# Side-chain replacements in a minibinder against a YbjN domain protein

The target is a YbjN domain-containing protein from Caulobacteraceae.

Target sequence: MTVLAAALSALALSTSGLLATDATAAPHGASQTAPARPAQAAAPAAPRPPVVGISPAGIVAWLGTQGLTVGPLQQDQGRQYVRVDADGLAWLLFFQSCDNGLCSDVQFSTAVTNAAVTPDMVNGWNRDRRFLKAIYEAPEGTEPASAVVQYDVLLDNGGPEQLANHLIIWRNLLPQFARLTTGAAAAPAPAPAPAQ

Starting binder sequence: SDIPLHLYAGDFAPDDEAGLRAFLRASGQSEDVVREVVDAYRRHPGEDALVSFRADGYDYLASFQYDDDGFYLFLIRRRRPR

Predicted structure:
Amino acid sequence: MTVLAAALSALALSTSGLLATDATAAPHGASQTAPARPAQAAAPAAPRPPVVGISPAGIVAWLGTQGLTVGPLQQDQGRQYVRVDADGLAWLLFFQSCDNGLCSDVQFSTAVTNAAVTPDMVNGWNRDRRFLKAIYEAPEGTEPASAVVQYDVLLDNGGPEQLANHLIIWRNLLPQFARLTTGAAAAPAPAPAPAQ
Amino acid sequence: SDIPLHLYAGDFAPDDEAGLRAFLRASGQSEDVVREVVDAYRRHPGEDALVSFRADGYDYLASFQYDDDGFYLFLIRRRRPR
Repeated sequence: MTVLAAALSALALSTSGLLATDATAAPHGASQTAPARPAQAAAPAAPRPPVVGISPAGIVAWLGTQGLTVGPLQQDQGRQYVRVDADGLAWLLFFQSCDNGLCSDVQFSTAVTNAAVTPDMVNGWNRDRRFLKAIYEAPEGTEPASAVVQYDVLLDNGGPEQLANHLIIWRNLLPQFARLTTGAAAAPAPAPAPAQ
Repeated sequence: SDIPLHLYAGDFAPDDEAGLRAFLRASGQSEDVVREVVDAYRRHPGEDALVSFRADGYDYLASFQYDDDGFYLFLIRRRRPR
């Protein structure tokens, strides 16, 4: 079974980032840093991990400062979320993993419905695009096929502005995904790169 | 379905009102929704538009986005908050 060595070589062609690994072949001293000391016991029970996350109200307020139209906080079937209007589209932001009013992850989500949606179309998007991933849903009753597109983001205690780049990603890719579901041709390919 | 928001996406030639009507009906939209969307299409010929309306107990947002080949409709149906 010698094929795996050739496959690893092919991965080296994908980015110049792999070349950085040999440029950083400095001494290994940083990897030998001593482990952190055990925490001192300060209470009878083991301390719980700190609560991590941001309140839904804090996120909603921040989204409003970004010029988005944000609906009221909803709870439906045990899920807490808001509706957001942006760019002539609409989507949901789910607040998840919440403890004491702080949520440690969110999910951007929408379902895009068109009879032209197929499992192969959805899988093609998932293969070729990063970040936003989609789930095919077959037609049901009078509802045509749809693709549920989702983007999950872990949160820390750094405030809601940590969502800024994720919001840019979602807003840039969602329209492209929605256009794909109509069966429209992909955007024209860029000019070919020079031959290697 | 139980989803609190549905986005229906369609792609049309710029003068394809018949195709727009057929798409809306195939998407399961009521005649009230068809009328509202088609009326919005006619009010904004060849121009991007964003139109809100209520029908069938839902809030709708219809977004028309034109390009060189025609337009996209993004029709958003939202369950009203409780």

All structures here are computed, and the effects on binding are estimates drawn from them, untested by experiment.

## 1. I3H

Problem: Is the I3H mutant predicted to bind more tightly or more loosely than the starting binder?

Solution: Far more tightly. In the binder's opening loop, I3 only grazes target A111. Histidine nestles against target L92, S109, T110 and A111 and hydrogen-bonds to S109, while binder L5 gains a backbone hydrogen bond with A111. A flat, polar ring seems to suit this partly polar patch. I3H is carried forward.

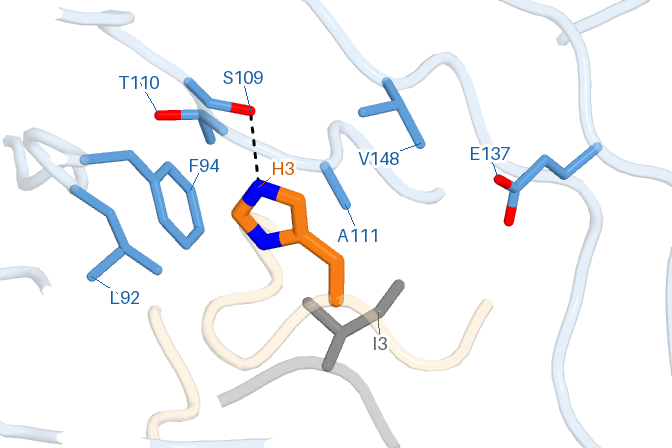
I3H, with the old side chain in gray, the new in orange, and target residues including L92, S109 and A111 in blue. Here and below, any dashes link polar atoms that lie close in one sampled model; only those that persist from model to model count as bonds in the text.

## 2. H6Q

Problem: How does H6Q look for binding?

Solution: Poor; predicted binding falls below that of the best design so far. On the binder's first strand, glutamine keeps histidine's hydrogen bond to target T113 but loses its packing on target A111. The backbone bond from binder L5 to A111 also goes, suggesting that this packing steadies the strand. H6 stays.

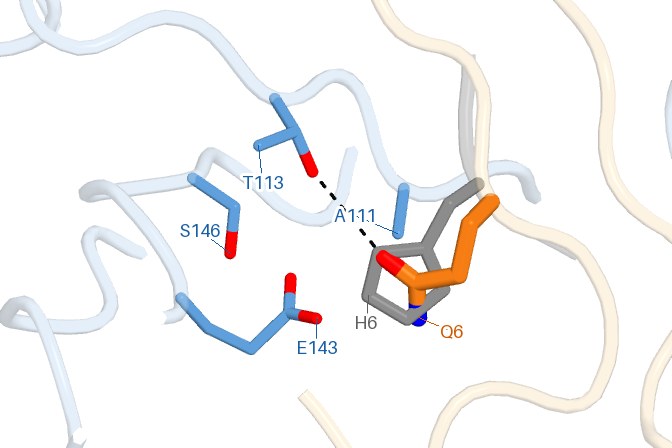
H6Q beside target A111, T113, E143 and S146.

## 3. S1Y + H3Q

Problem: Would S1Y + H3Q make the binder better?

Solution: Probably not; it is predicted to be far worse. Binder Y1 reaches target I135 and V148, and now bonds to target E137 through its backbone. Binder Q3 still hydrogen-bonds to target S109 and touches A111 and V148, but gives up the ring's packing on L92, S109 and T110. That loss is a plausible cause, though the two replacements cannot be separated. Neither is kept.

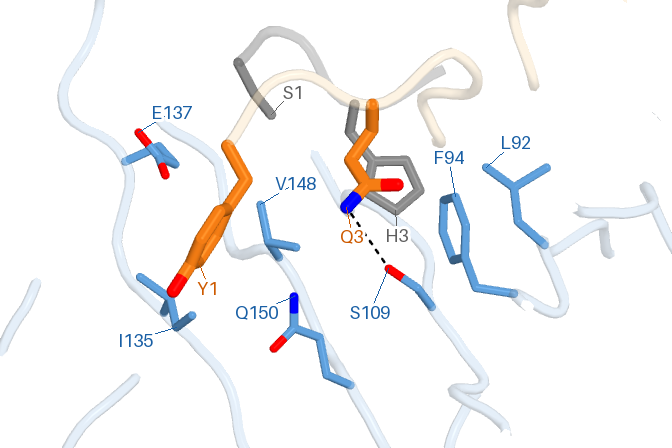
S1Y + H3Q among target residues including L92, S109, I135, E137 and V148.

## 4. L7I + A9P

Problem: Which way does predicted affinity move with L7I + A9P?

Solution: Upward. On the binder's first strand, I7 keeps the backbone bonds to target A111 and T113 but loses leucine's contact with T110. Binder P9 retains alanine's contacts with target N114 and A178 and adds packing on V112 and T182. Its ring may fill this space better, but the gain belongs to the pair. Both are carried forward.

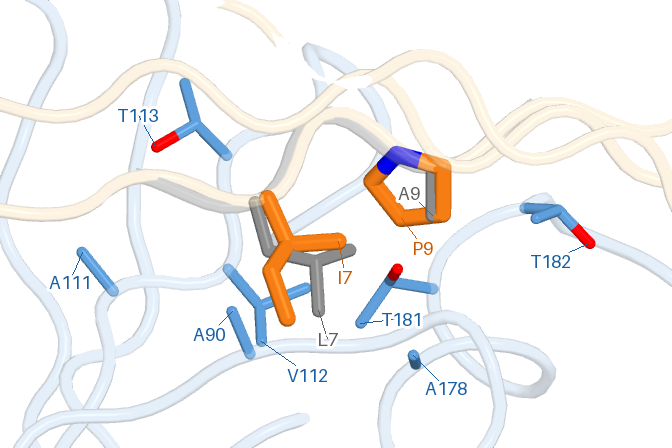
L7I + A9P with target residues including A111, V112, T113, A178 and T182.

## 5. H6R

Problem: Would H6R be a step backward?

Solution: No, the prediction is more like standing still. Like histidine, arginine rests on target A111 and hydrogen-bonds to T113. It also bonds to target S146 and forms a salt bridge with E143, while binder P9 loses contact with target T182. The cost of ordering a long, flexible side chain may offset the new bonds. H6 stays.

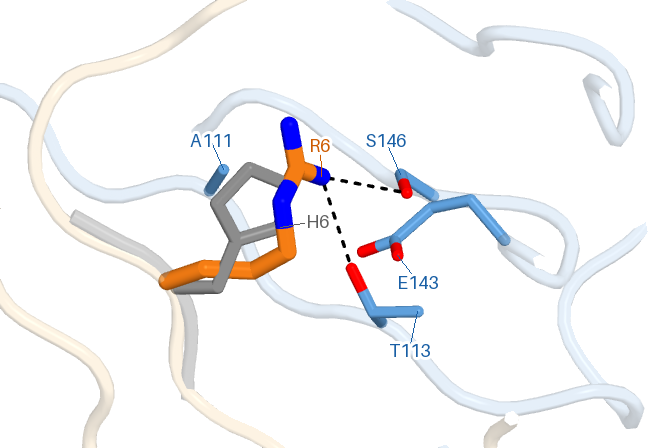
H6R beside target A111, T113, E143 and S146.

## 6. L5V

Problem: Is the L5V mutant expected to bind more tightly or more loosely than the best design so far?

Solution: Neither; about as well. This first-strand position keeps touching target A90 and L92 and trades W91 for R83. Small gains and losses occur elsewhere, including loss of the hydrogen bond from binder S63 to target G88. A shorter hydrophobic side chain appears sufficient but offers no advantage, so L5 stays.

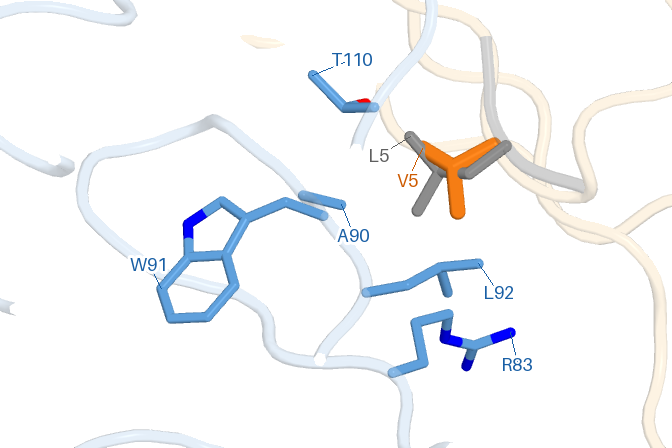
L5V with target R83, A90, W91, L92 and T110.

## 7. S63P

Problem: How does S63P look for binding?

Solution: Very poor; predicted binding deteriorates sharply. On the binder's third strand, serine lies against target G88 and hydrogen-bonds to its backbone. The mutant cannot be placed reliably on the target, so its contacts are unknown. Proline lacks both the hydroxyl and a backbone NH, and may distort the binder's sheet here. S63 stays.

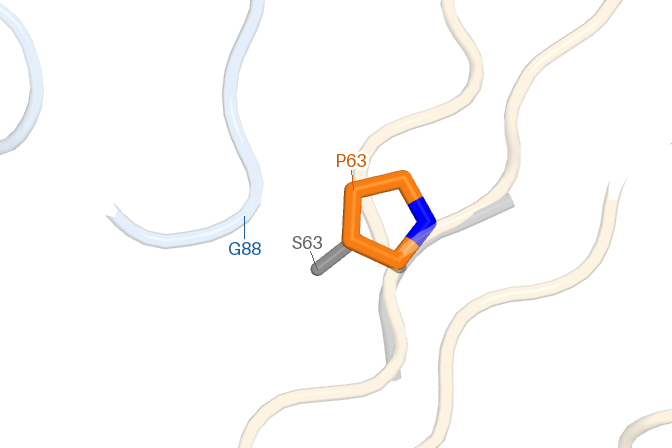
S63P beside target G88.

## 8. P4L + I7V

Problem: Would P4L + I7V improve the binder?

Solution: Probably not; modeled binding is far weaker. Binder L4 keeps proline's contacts with target Y81 and L92 and adds D76, and binder V7 preserves the backbone pairing. Nearby, however, binder H3 loses its packing on target L92 and its hydrogen bond to S109, and binder S1 loses its bond to target E137. Proline's rigidity may position the opening loop, although valine could share the blame. Neither is kept.

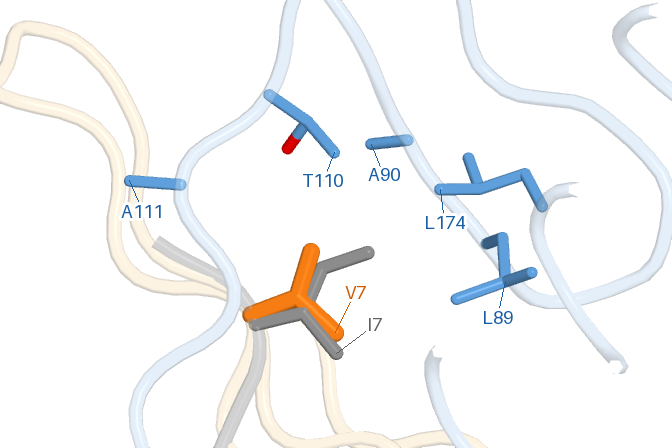
I7V with target L89, A90, T110, A111 and L174.

## 9. R78E

Problem: In which direction does computed affinity move with R78E?

Solution: It rises. On the binder's fourth strand, arginine forms a salt bridge with target D85 but presses against the equally positive target R83. Glutamate gives up D85, pairs with R83 and hydrogen-bonds to target Q74. Turning repulsion into attraction likely explains the gain, even though binder D59 loses its own bridge to R83. R78E is carried forward.

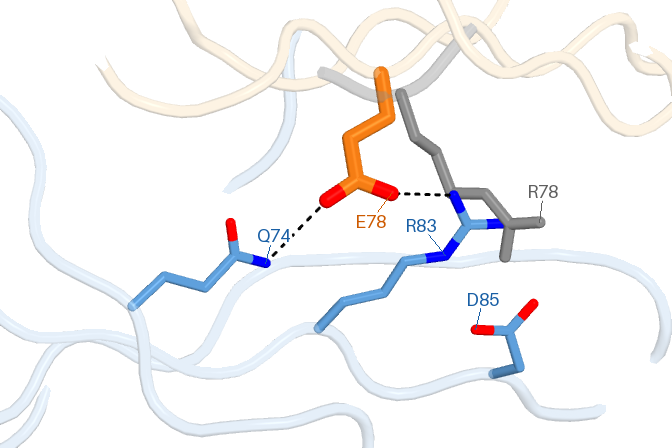
R78E with target Q74, R83 and D85.

## 10. P81I

Problem: Would P81I set the binder back?

Solution: No, predicted binding holds level. Near the binder's C-terminus, isoleucine leans on target Q74 just as proline does. The larger hydrophobic side chain finds no additional partner, and P81 stays.

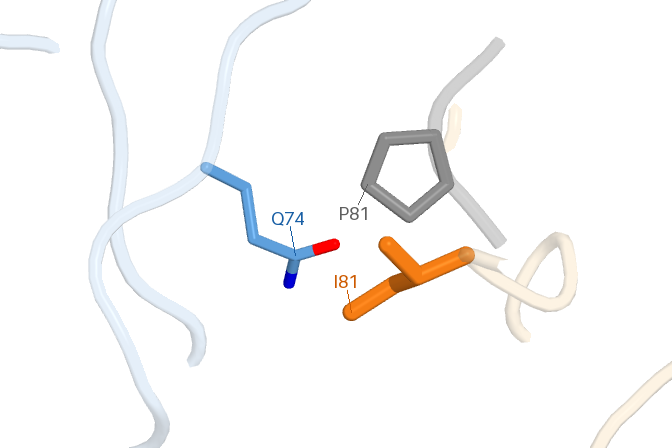
P81I beside target Q74, with the old binder laid onto the new pose.

## 11. P81R

Problem: Does P81R tighten or loosen modeled binding?

Solution: Neither; it is about the same. Arginine also rests on target Q74, and its charge makes no salt bridge. Added packing elsewhere, on target D76 and T182, brings no evident benefit. This end of the binder seems tolerant, and P81 again stays.

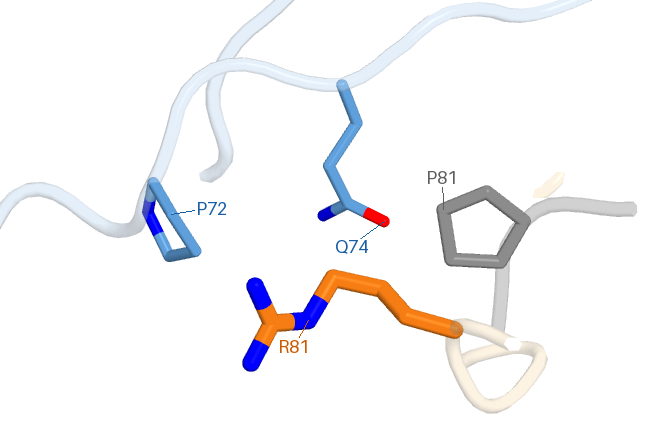
P81R near target P72 and Q74, with the old binder laid onto the new pose.

## 12. E78D

Problem: How does E78D look for binding?

Solution: Unremarkable, with predicted binding essentially unchanged. The shorter aspartate loses the hydrogen bond to target Q74 but keeps the salt bridge with R83. Binder R79 and P81 also let go of target D76 and Q74, respectively. Negative charge near R83 thus seems to matter more than reach. E78 stays.

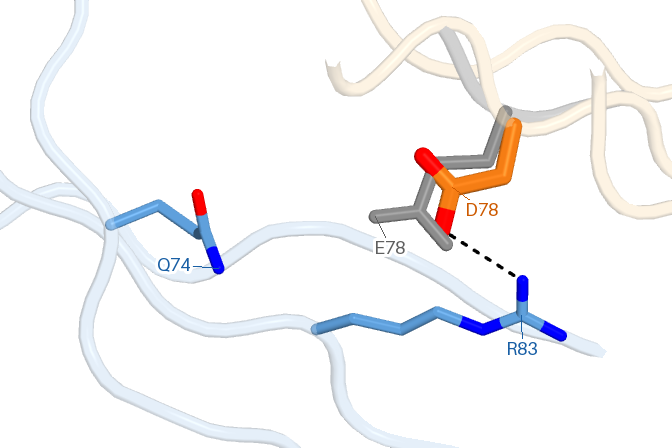
E78D with target Q74 and R83.

## 13. H6E

Problem: Would H6E make the binder better?

Solution: Probably not; the prediction is about level. Glutamate replaces histidine's hydrogen bond to target E143 with a close pairing of like charges, yet keeps the packing on A111 and the bond to T113. Since either charge is tolerated, and only glutamine loses A111 and fares worse, packing may count for more than charge here. H6 stays.

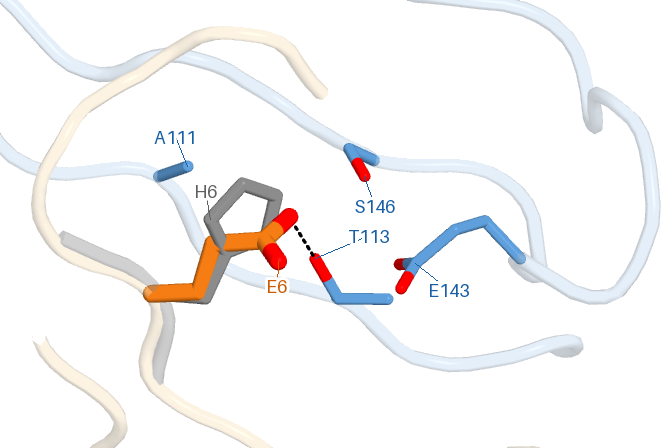
H6E beside target A111, T113, E143 and S146.

## 14. Y8Q + S63L

Problem: Where does expected affinity go with Y8Q + S63L?

Solution: Downward. Binder Y8 lies against target T113, which glutamine scarcely reaches. Binder L63 touches target G88 and L89 but cannot make serine's hydrogen bond. Binder Q65 and H6 also lose their bonds to target D87 and E143, respectively, and new contacts elsewhere apparently fail to compensate. Either replacement could be responsible, and neither is kept.

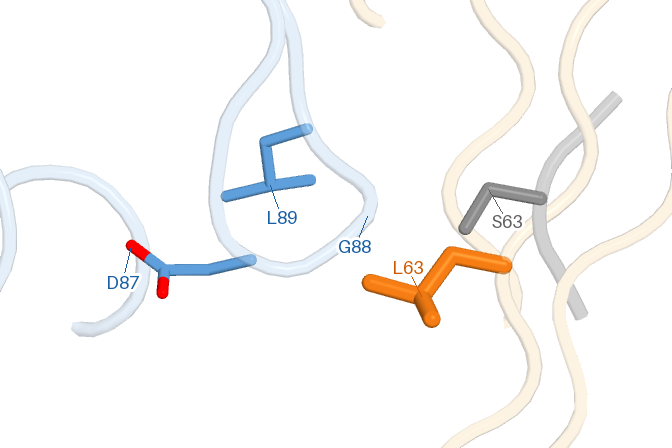
S63L with target D87, G88 and L89.

## 15. F74Y

Problem: Would F74Y be a step backward?

Solution: No, computed binding stays about where it is. On the binder's fourth strand, phenylalanine sits against target L89 and A178. Tyrosine keeps L89 and exchanges the A178 contact for a hydrogen bond to target R179, seemingly an even trade. F74 stays.

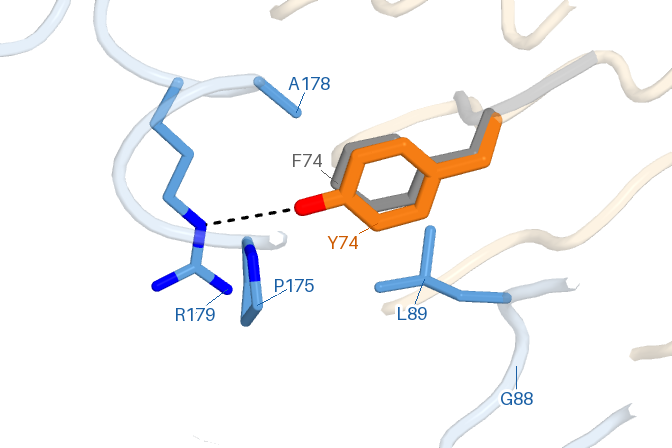
F74Y with target residues including L89, A178 and R179.

## What the predictions favor

The best design overall is mutant 9, which carries I3H + L7I + A9P + R78E and is predicted to bind far better than the start.

Final sequence: SDHPLHIYPGDFAPDDEAGLRAFLRASGQSEDVVREVVDAYRRHPGEDALVSFRADGYDYLASFQYDDDGFYLFLIRERRPR

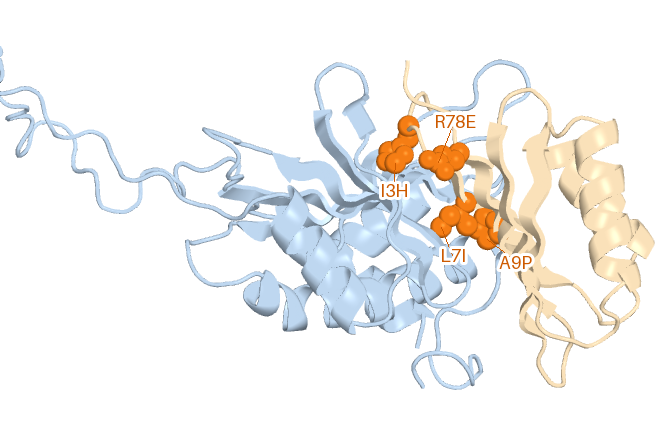
The final complex, with the target in pale blue, the binder in pale orange, and side chains that differ from the start as orange spheres.

The predictions favor a binder whose first strand pairs, through the backbone of positions 5 and 7, with target A111 and T113. Ahead of that strand, they favor histidine at binder position 3, packed against target L92 and bonded to S109, perhaps held there by binder P4. Along the strand, leucine or valine serves at 5, and position 6 appears to need a side chain that covers target A111. Binder I7 and P9 are favored as a pair.

On the binder's fourth strand, the predictions favor an acidic side chain at 78, facing target R83, and accept phenylalanine or tyrosine at 74, against target L89. Binder position 81, beyond the strand, tolerates quite different side chains.

They disfavor a binder with isoleucine at 3, glutamine at 6, proline at 63 or arginine at 78. The pairs S1Y + H3Q, P4L + I7V and Y8Q + S63L also lower predicted binding, most severely the two that disturb the contacts at binder position 3.